# Mutating a minibinder against a BlaI/MecI/CopY family regulator

The target is a BlaI/MecI/CopY family transcriptional regulator from an Omnitrophica bacterium.

Target sequence: MSKVSNELTPAEIWLLNVLYELSEADIYSVLDRISHEREWKYTTVQTMIHHMCDKGYIVREKIGRRFMYKPTKPRSKMFETVLNKLFGLSLKHNPVPLVDYLMNIKKLNARDEQILRALLVEEE

Starting binder: DEDDEDEDEMFELITMMFAEYVQNALEKAPGVFPLRIARIYRRILSILIRIFRNSGKNDIARLLSKAETLLKKVIREMEEEEEEEQ

Backbone model:
């Protein structure tokens, strides 16, 4: 029923994106793909993928003697789900959590911050 | 030091997901965002494009630009409809 109850960590989001690149993969294919970007062992990747399965983001299938893993939703619907979980509200109706995130990560200059704050105040 | 890299990776991932979300939402329903929200998201996209272009992350900037272009078109059409209603 509630398969999407917890947020993904940054590492899990990164790995989910790798699965979208591969479409469907066993753990050895994932390790091969990430070998130059992460120094993760088989058991680390397996544990992360199984946690993502428990959270409802990945499904496991047995094909022959191998377990294959793939995302549970089309890419666009998955990204909407992840974003709504991260920000707690539907982005269709409320931009405030995203704006707050951008202001808190210190990537904006003062001018950009003033512009966004002014736009948010208009809704009062 | 490693915490800073995680924040940068998360920022890139969130940015990519947001751009694709906006693009797909507009493709399904051009009026999905009220005009006010569309303007806020267009401004956010414009800011993000500058940040990632300055960082040399041109693939991300290109993705953001596609989403902003669609959003600008929708905003313009909504603003033109308001002008024609006299």
């Amino acid at each position: 029923m509630s398969k999407v109850s917890n947020e993904l960590t940054p590492a899990e989001i990164w790995l989910l994106n790798v699965l979208y690149e591969l479409s469907e993969a066993d753990i050895y294919s994932v390790l091969d793909r990430i070998s130059h970007e992460r120094e993760w062992k088989y058991t680390t990747v397996q544990t992360m993928i199984h946690h993502m399965c428990d959270k409802g983001y990945i499904v496991r299938e047995k094909i022959g003697r191998r377990f294959m893993y793939k995302p549970t939703k089309p890419r666009s619907k998955m990204f909407e789900t992840v974003l709504n979980k991260l920000f707690g509200l539907s982005l269709k109706h409320n931009p405030v959590p995203l704006v707050d995130y951008l202001m808190n990560i210190k990537k904006l200059n003062a001018r950009d911050e003033q512009i966004l704050r002014a736009l948010l105040v208009e809704e009062e | 030091d490693e915490d800073d890299e995680d924040e940068d990776e998360m920022f890139e991932l969130i940015t990519m997901m947001f751009a694709e979300y906006v693009q797909n939402a507009l493709e399904k329903a051009p009026g999905v965002f009220p005009l006010r929200i569309a303007r806020i998201y267009r401004r956010i996209l414009s800011i993000l494009i500058r940040i990632f272009r300055n960082s040399g992350k041109n693939d991300i900037a290109r993705l953001l630009s596609k989403a902003e272009t669609l959003l600008k078109k929708v905003i313009r059409e909504m603003e033109e409809e308001e002008e024609e209603e006299q």

All structures and outcomes here come from computational prediction rather than measurement.

## I14A+F18A+R43Y

How does the I14A+F18A+R43Y variant bind compared with the reference, initially the starting design?

Prediction: It binds far more weakly. In the reference, binder I14 and F18 meet a hydrophobic patch of target L86, F87, L98 and Y101, while binder R43 lies along target I115, L116 and L119. The variant cannot be placed reliably, so contacts offer no explanation, though the alanines plausibly underfill the patch.

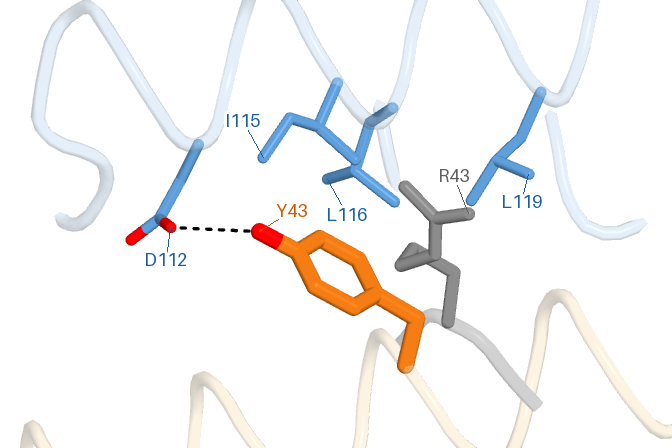
R43Y is shown with the old side chain gray, the new one orange, and target D112, I115, L116 and L119 blue. These views use one predicted model apiece and draw its polar contacts as dashes; the text follows the consensus of the predictions, so the two can differ.

## N24L+I47L+R50Q

How would N24L+I47L+R50Q change engagement with the target?

Prediction: It weakens engagement. Both new leucines keep their predecessors' partners, but neutral Q50 loses the salt bridge to target D112, making it the likeliest culprit.

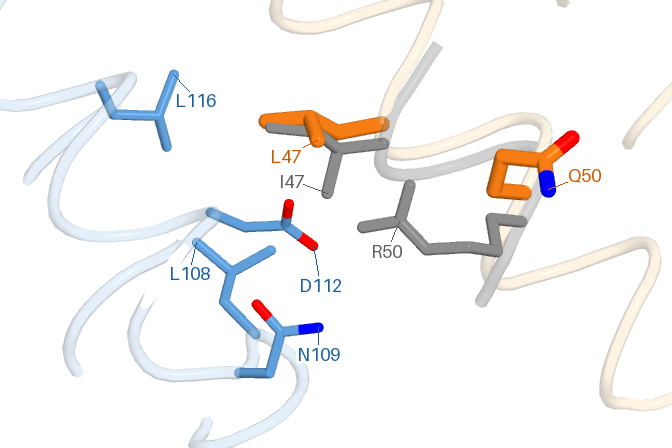
I47L and R50Q beside target D112 and L116.

## F18Y+Y41R+L48Y

Does F18Y+Y41R+L48Y disrupt association with the target?

Prediction: Yes, severely. In the reference, Y41 on the binder's second helix rests against target L91 and P95 and hydrogen-bonds to the L91 backbone, while binder L48 only grazes target L102. No trustworthy arrangement emerges for the variant, leaving the cause open. Added charge and polarity may suit this greasy surface poorly.

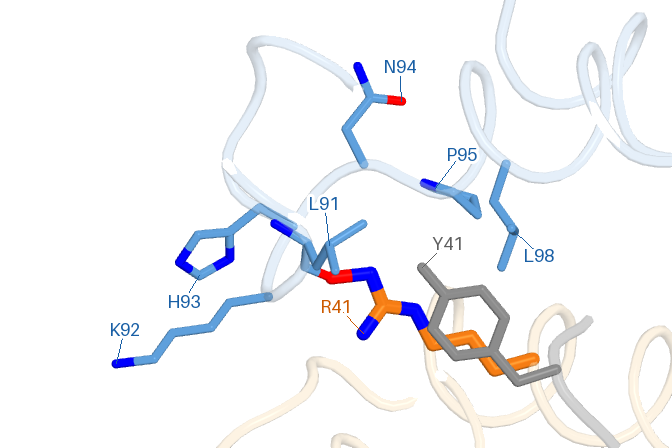
Y41R near target L91, P95 and L98.

## D8W+Y41V+I47M

Is the D8W+Y41V+I47M variant a stronger or weaker binder than the reference?

Prediction: Much weaker. Binder V41 keeps neither the tyrosine's packing nor its hydrogen bond, and W8 touches target K107 without the former salt bridge. These losses apparently outweigh binder M47's added contact with target I115.

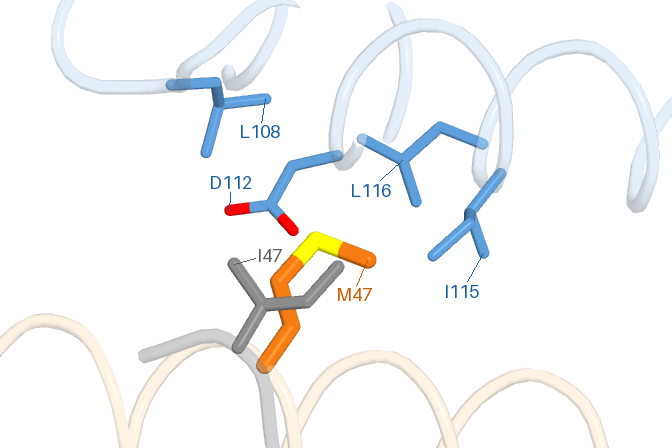
I47M beside target D112, I115 and L116.

## D4E+F18L

How does the D4E+F18L variant bind compared with the reference?

Prediction: It binds about as well, and is not kept. Binder position 4 has no lasting target contact either way. Leucine at 18 still reaches target L98, suggesting that an aromatic ring is optional there.

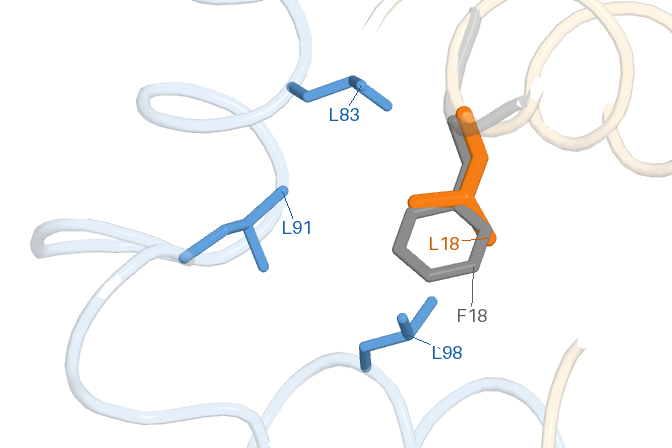
F18L near target L83, L91 and L98.

## M10Y+E20K+Y21W

How would M10Y+E20K+Y21W change engagement?

Prediction: It weakens engagement. On the binder's first helix, Y10 trades target I13 and L86 for Y101, and K20 loses the salt bridge to target R75. Binder W21 retains its packing but drops the hydrogen bond to the target's K92 backbone. Both bulk and charge reversal could contribute.

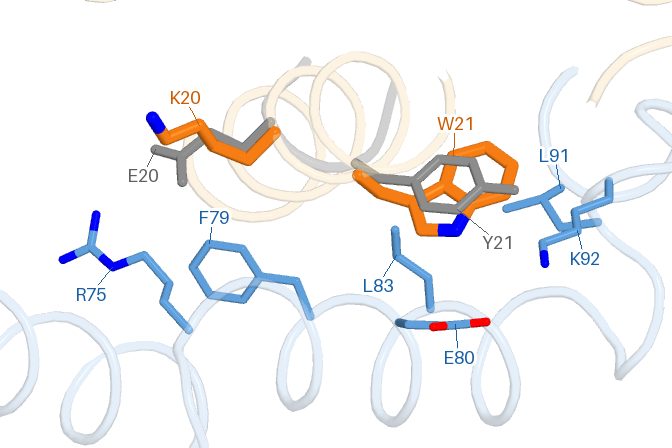
Y21W and E20K with target R75, F79, L91 and K92.

## E20R+I37D+R50K

Does E20R+I37D+R50K disrupt association?

Prediction: Yes, greatly. Binder R20 faces target R75, probably turning attraction into repulsion. Binder D37 loses target H93 and puts a charge against nonpolar P95. Lysine at 50 preserves the bridge to target D112, so it seems less to blame.

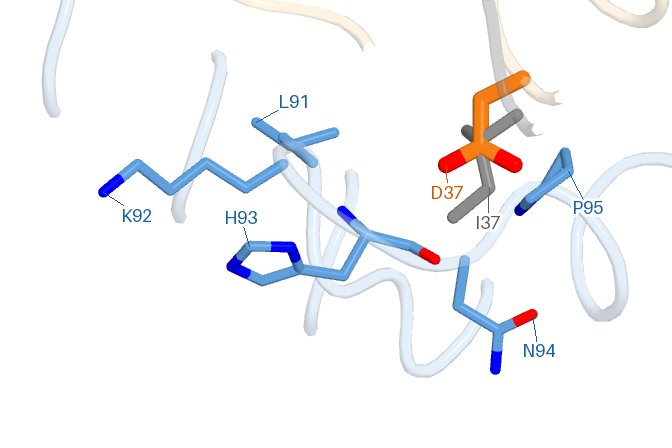
I37D beside target H93, N94 and P95.

## M17F+Y21M

Is the M17F+Y21M variant a stronger or weaker binder than the reference?

Prediction: Weaker. Binder F17 still meets target I13, F79, V82 and L83, although a rigid ring may fit them less comfortably than flexible methionine. Binder M21 gives up target E80 and the hydrogen bond to the K92 backbone. Either mutation could be responsible.

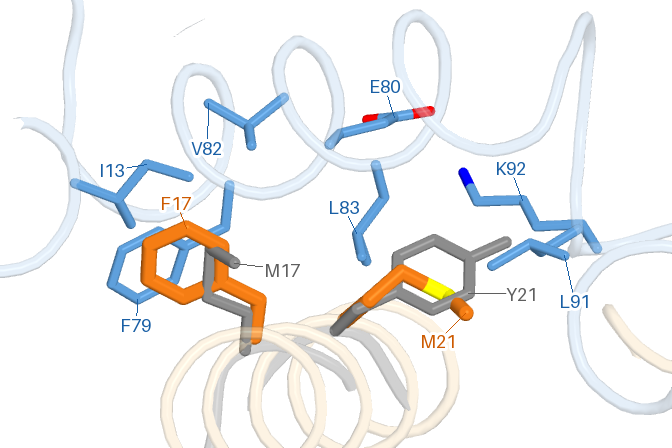
M17F and Y21M among target I13, F79, E80 and L83.

## V32A+R36L+I40S

How does the V32A+R36L+I40S variant bind compared with the reference?

Prediction: It binds more weakly. In the binder's loop, A32 now only brushes target K92. Binder L36 loses the salt bridge to target E123 and the hydrogen bond to the L120 backbone. Serine at 40 still touches target P95 and L119, but presumably offers them less hydrophobic surface.

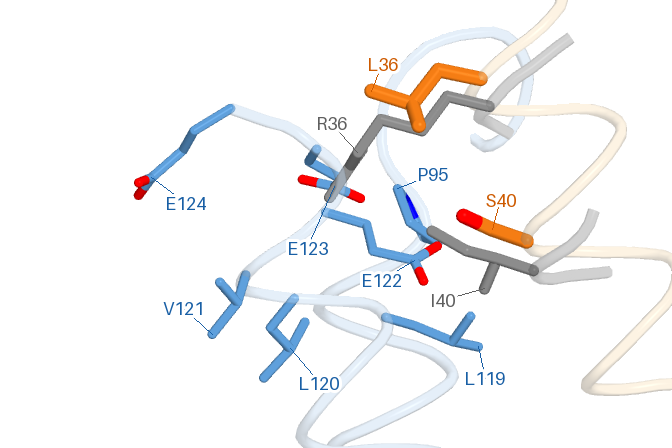
R36L and I40S with target P95, L119, L120 and E123.

## Y21V+R36K

How would Y21V+R36K change engagement?

Prediction: It strengthens engagement, and this variant becomes the reference. Binder V21 keeps target E80 and L91 and exchanges L83 for F79, giving up the hydrogen bond to K92. Binder K36 loses the bridge to target E123 but hydrogen-bonds to the backbone at both L120 and E122.

Binder N24 also gains a hydrogen bond to target S76. Compact valine may let the helix settle better, though neither mutation is tested alone.

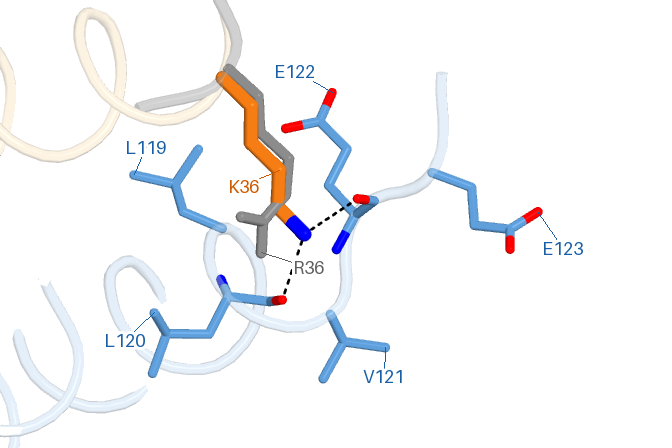
R36K beside target L120, E122 and E123.

## E9Q+I14K

Does E9Q+I14K disrupt association?

Prediction: Yes, association is disrupted. Binder Q9 forfeits the salt bridge to target R38. Binder K14 loses target F87 and brings a charge beside L86 and Y101, where shedding water is probably costly.

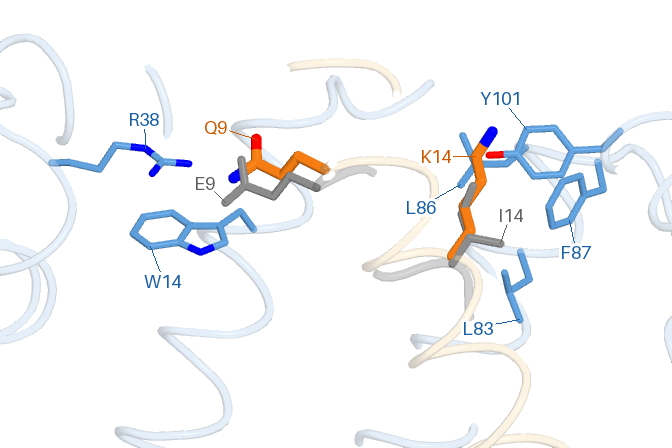
I14K and E9Q with target R38, L86, F87 and Y101.

## R43F+I44F

Is the R43F+I44F variant a stronger or weaker binder than the reference?

Prediction: Far weaker. Binder F43 adds target D112 to its neighbours, while F44 swaps target L98 for V99. On the first helix, binder D8 and F11 shift from target K107 to K106. Contacts remain plentiful, but this rearrangement suggests that the rings disturb how the binder sits.

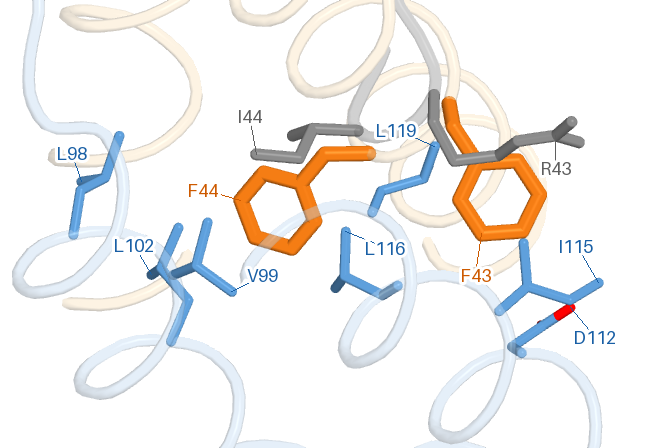
R43F and I44F among target L98, V99, L102 and L116.

## I14V+N24D+E83A

How does the I14V+N24D+E83A variant bind compared with the reference?

Prediction: It binds more tightly, and all three mutations join the reference. Binder V14 keeps target F87 and Y101 and touches L83 instead of L86, while the backbone of binder F11 gains a hydrogen bond to target Y101.

Binder D24 retains the hydrogen bond to target S76, possibly strengthened by its charge. Position 83, on the binder's third helix, makes no persistent contact before or after. A better-seated first helix is plausible, but no single mutation can take the credit.

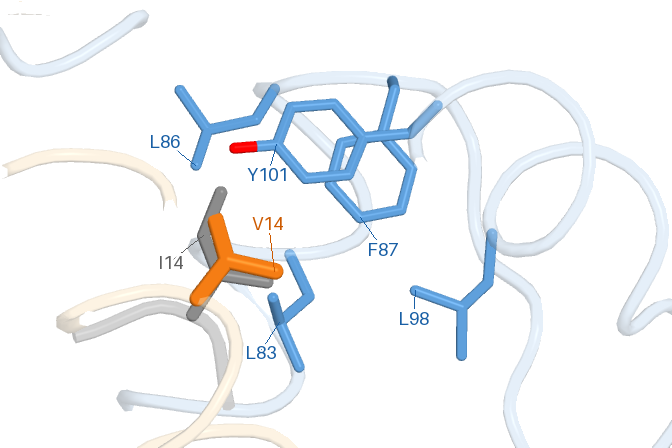
I14V among target L83, L86, F87 and Y101.

## E20I+V32I+I37V

How would E20I+V32I+I37V change engagement?

Prediction: It leaves engagement essentially unchanged, so the reference stays. Binder I20 loses the salt bridge but lies against target R75, S76 and F79, which may compensate. Binder I32 keeps target K92, and V37 holds target P95 while releasing H93.

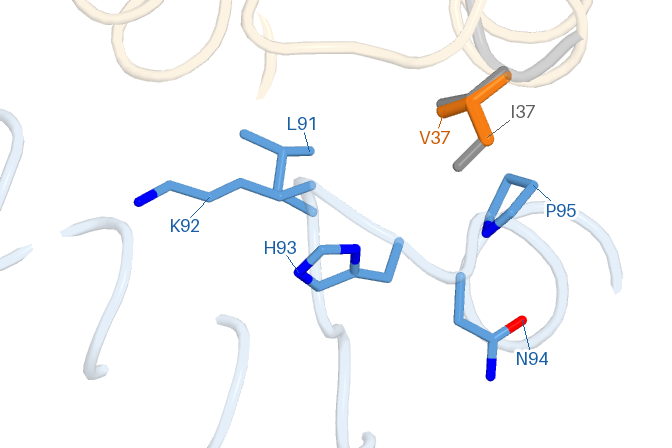
I37V near target K92, H93 and P95.

## D3S+R43V

Does D3S+R43V disrupt association?

Prediction: No, association is about the same, and the reference is retained. Binder position 3 stays out of the interface. Valine at 43 loses target I115 but keeps L116 and L119, suggesting that arginine serves here mainly through its nonpolar stem.

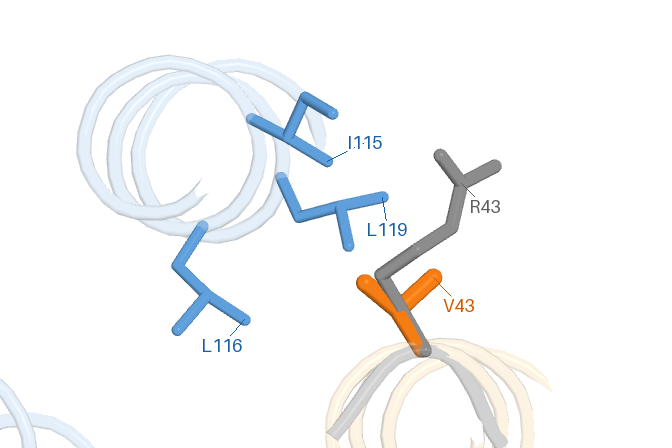
R43V beside target I115, L116 and L119.

## F11L+F33Y

Is the F11L+F33Y variant a stronger or weaker binder than the reference?

Prediction: Weaker. Binder F11 spans target L102, I105 and K107, whereas leucine reaches only I105 of these. Binder Y33 preserves the loop's contacts with target L91 and K92, so the smaller side chain at 11 is the likelier cause.

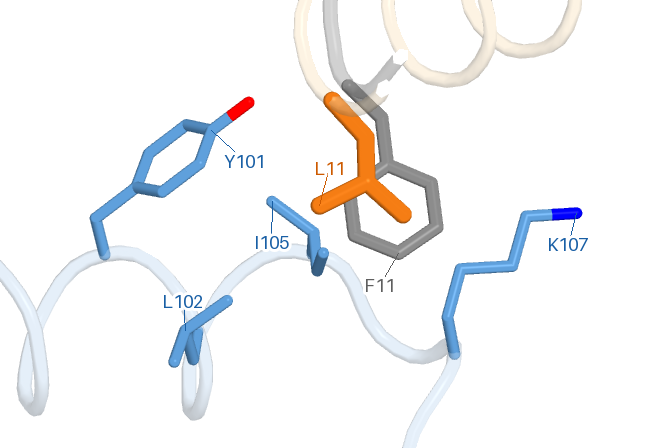
F11L with target Y101, L102, I105 and K107.

## E20K+R50K

How does the E20K+R50K variant bind compared with the reference?

Prediction: It binds more weakly. Binder K50 maintains the bridge to target D112. Binder K20 gains a hydrogen bond to target N17 but places a positive charge near R75, which probably costs more than that bond returns.

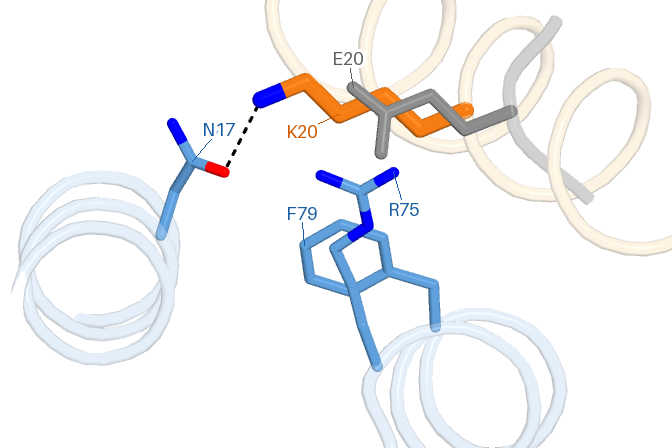
E20K beside target N17, R75 and F79.

## I14V+Y21V+N24D+R36K+E83A

The best design combines Y21V+R36K with I14V+N24D+E83A. It is predicted to bind far better than the start, with a confidently modelled interface.

Final binder: DEDDEDEDEMFELVTMMFAEVVQDALEKAPGVFPLKIARIYRRILSILIRIFRNSGKNDIARLLSKAETLLKKVIREMEEEEAEEQ

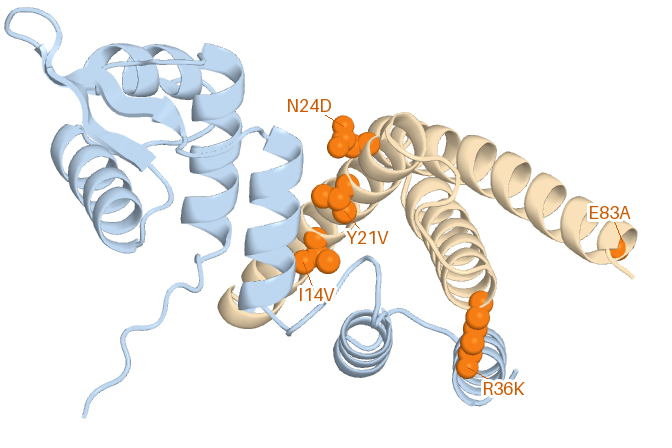
The final complex has the target in pale blue, the binder in pale orange and the mutated side chains as orange spheres.

## What this target wants from a binder

The predictions favor two helices presenting a hydrophobic face of mostly modest side chains. Binder M10, L13, V14, M17 and V21 cover the target around I13 and F79 to L91, while binder I37, I40, I44 and I47 cover the surface around target P95, L102 and L116. Rings appear useful at binder F11 and at Y41, which also hydrogen-bonds to the target backbone. Position 18 accepts phenylalanine or leucine, and 43 accepts arginine or valine.

Around that face, the models favor complementary charges: binder D8, E9, E20 and R50 pair with target K107, R38, R75 and D112, respectively, although isoleucine seems tolerable at 20. Binder D24 and K36 supply hydrogen bonds to target S76 and the E122 backbone.

Because the mutations come in groups, lessons about single positions remain inferences. The predictions argue against positive charge at binder position 20, charges at 14 or 37, replacing the rings at 11 or 41, and adding bulky aromatics at 43 and 44.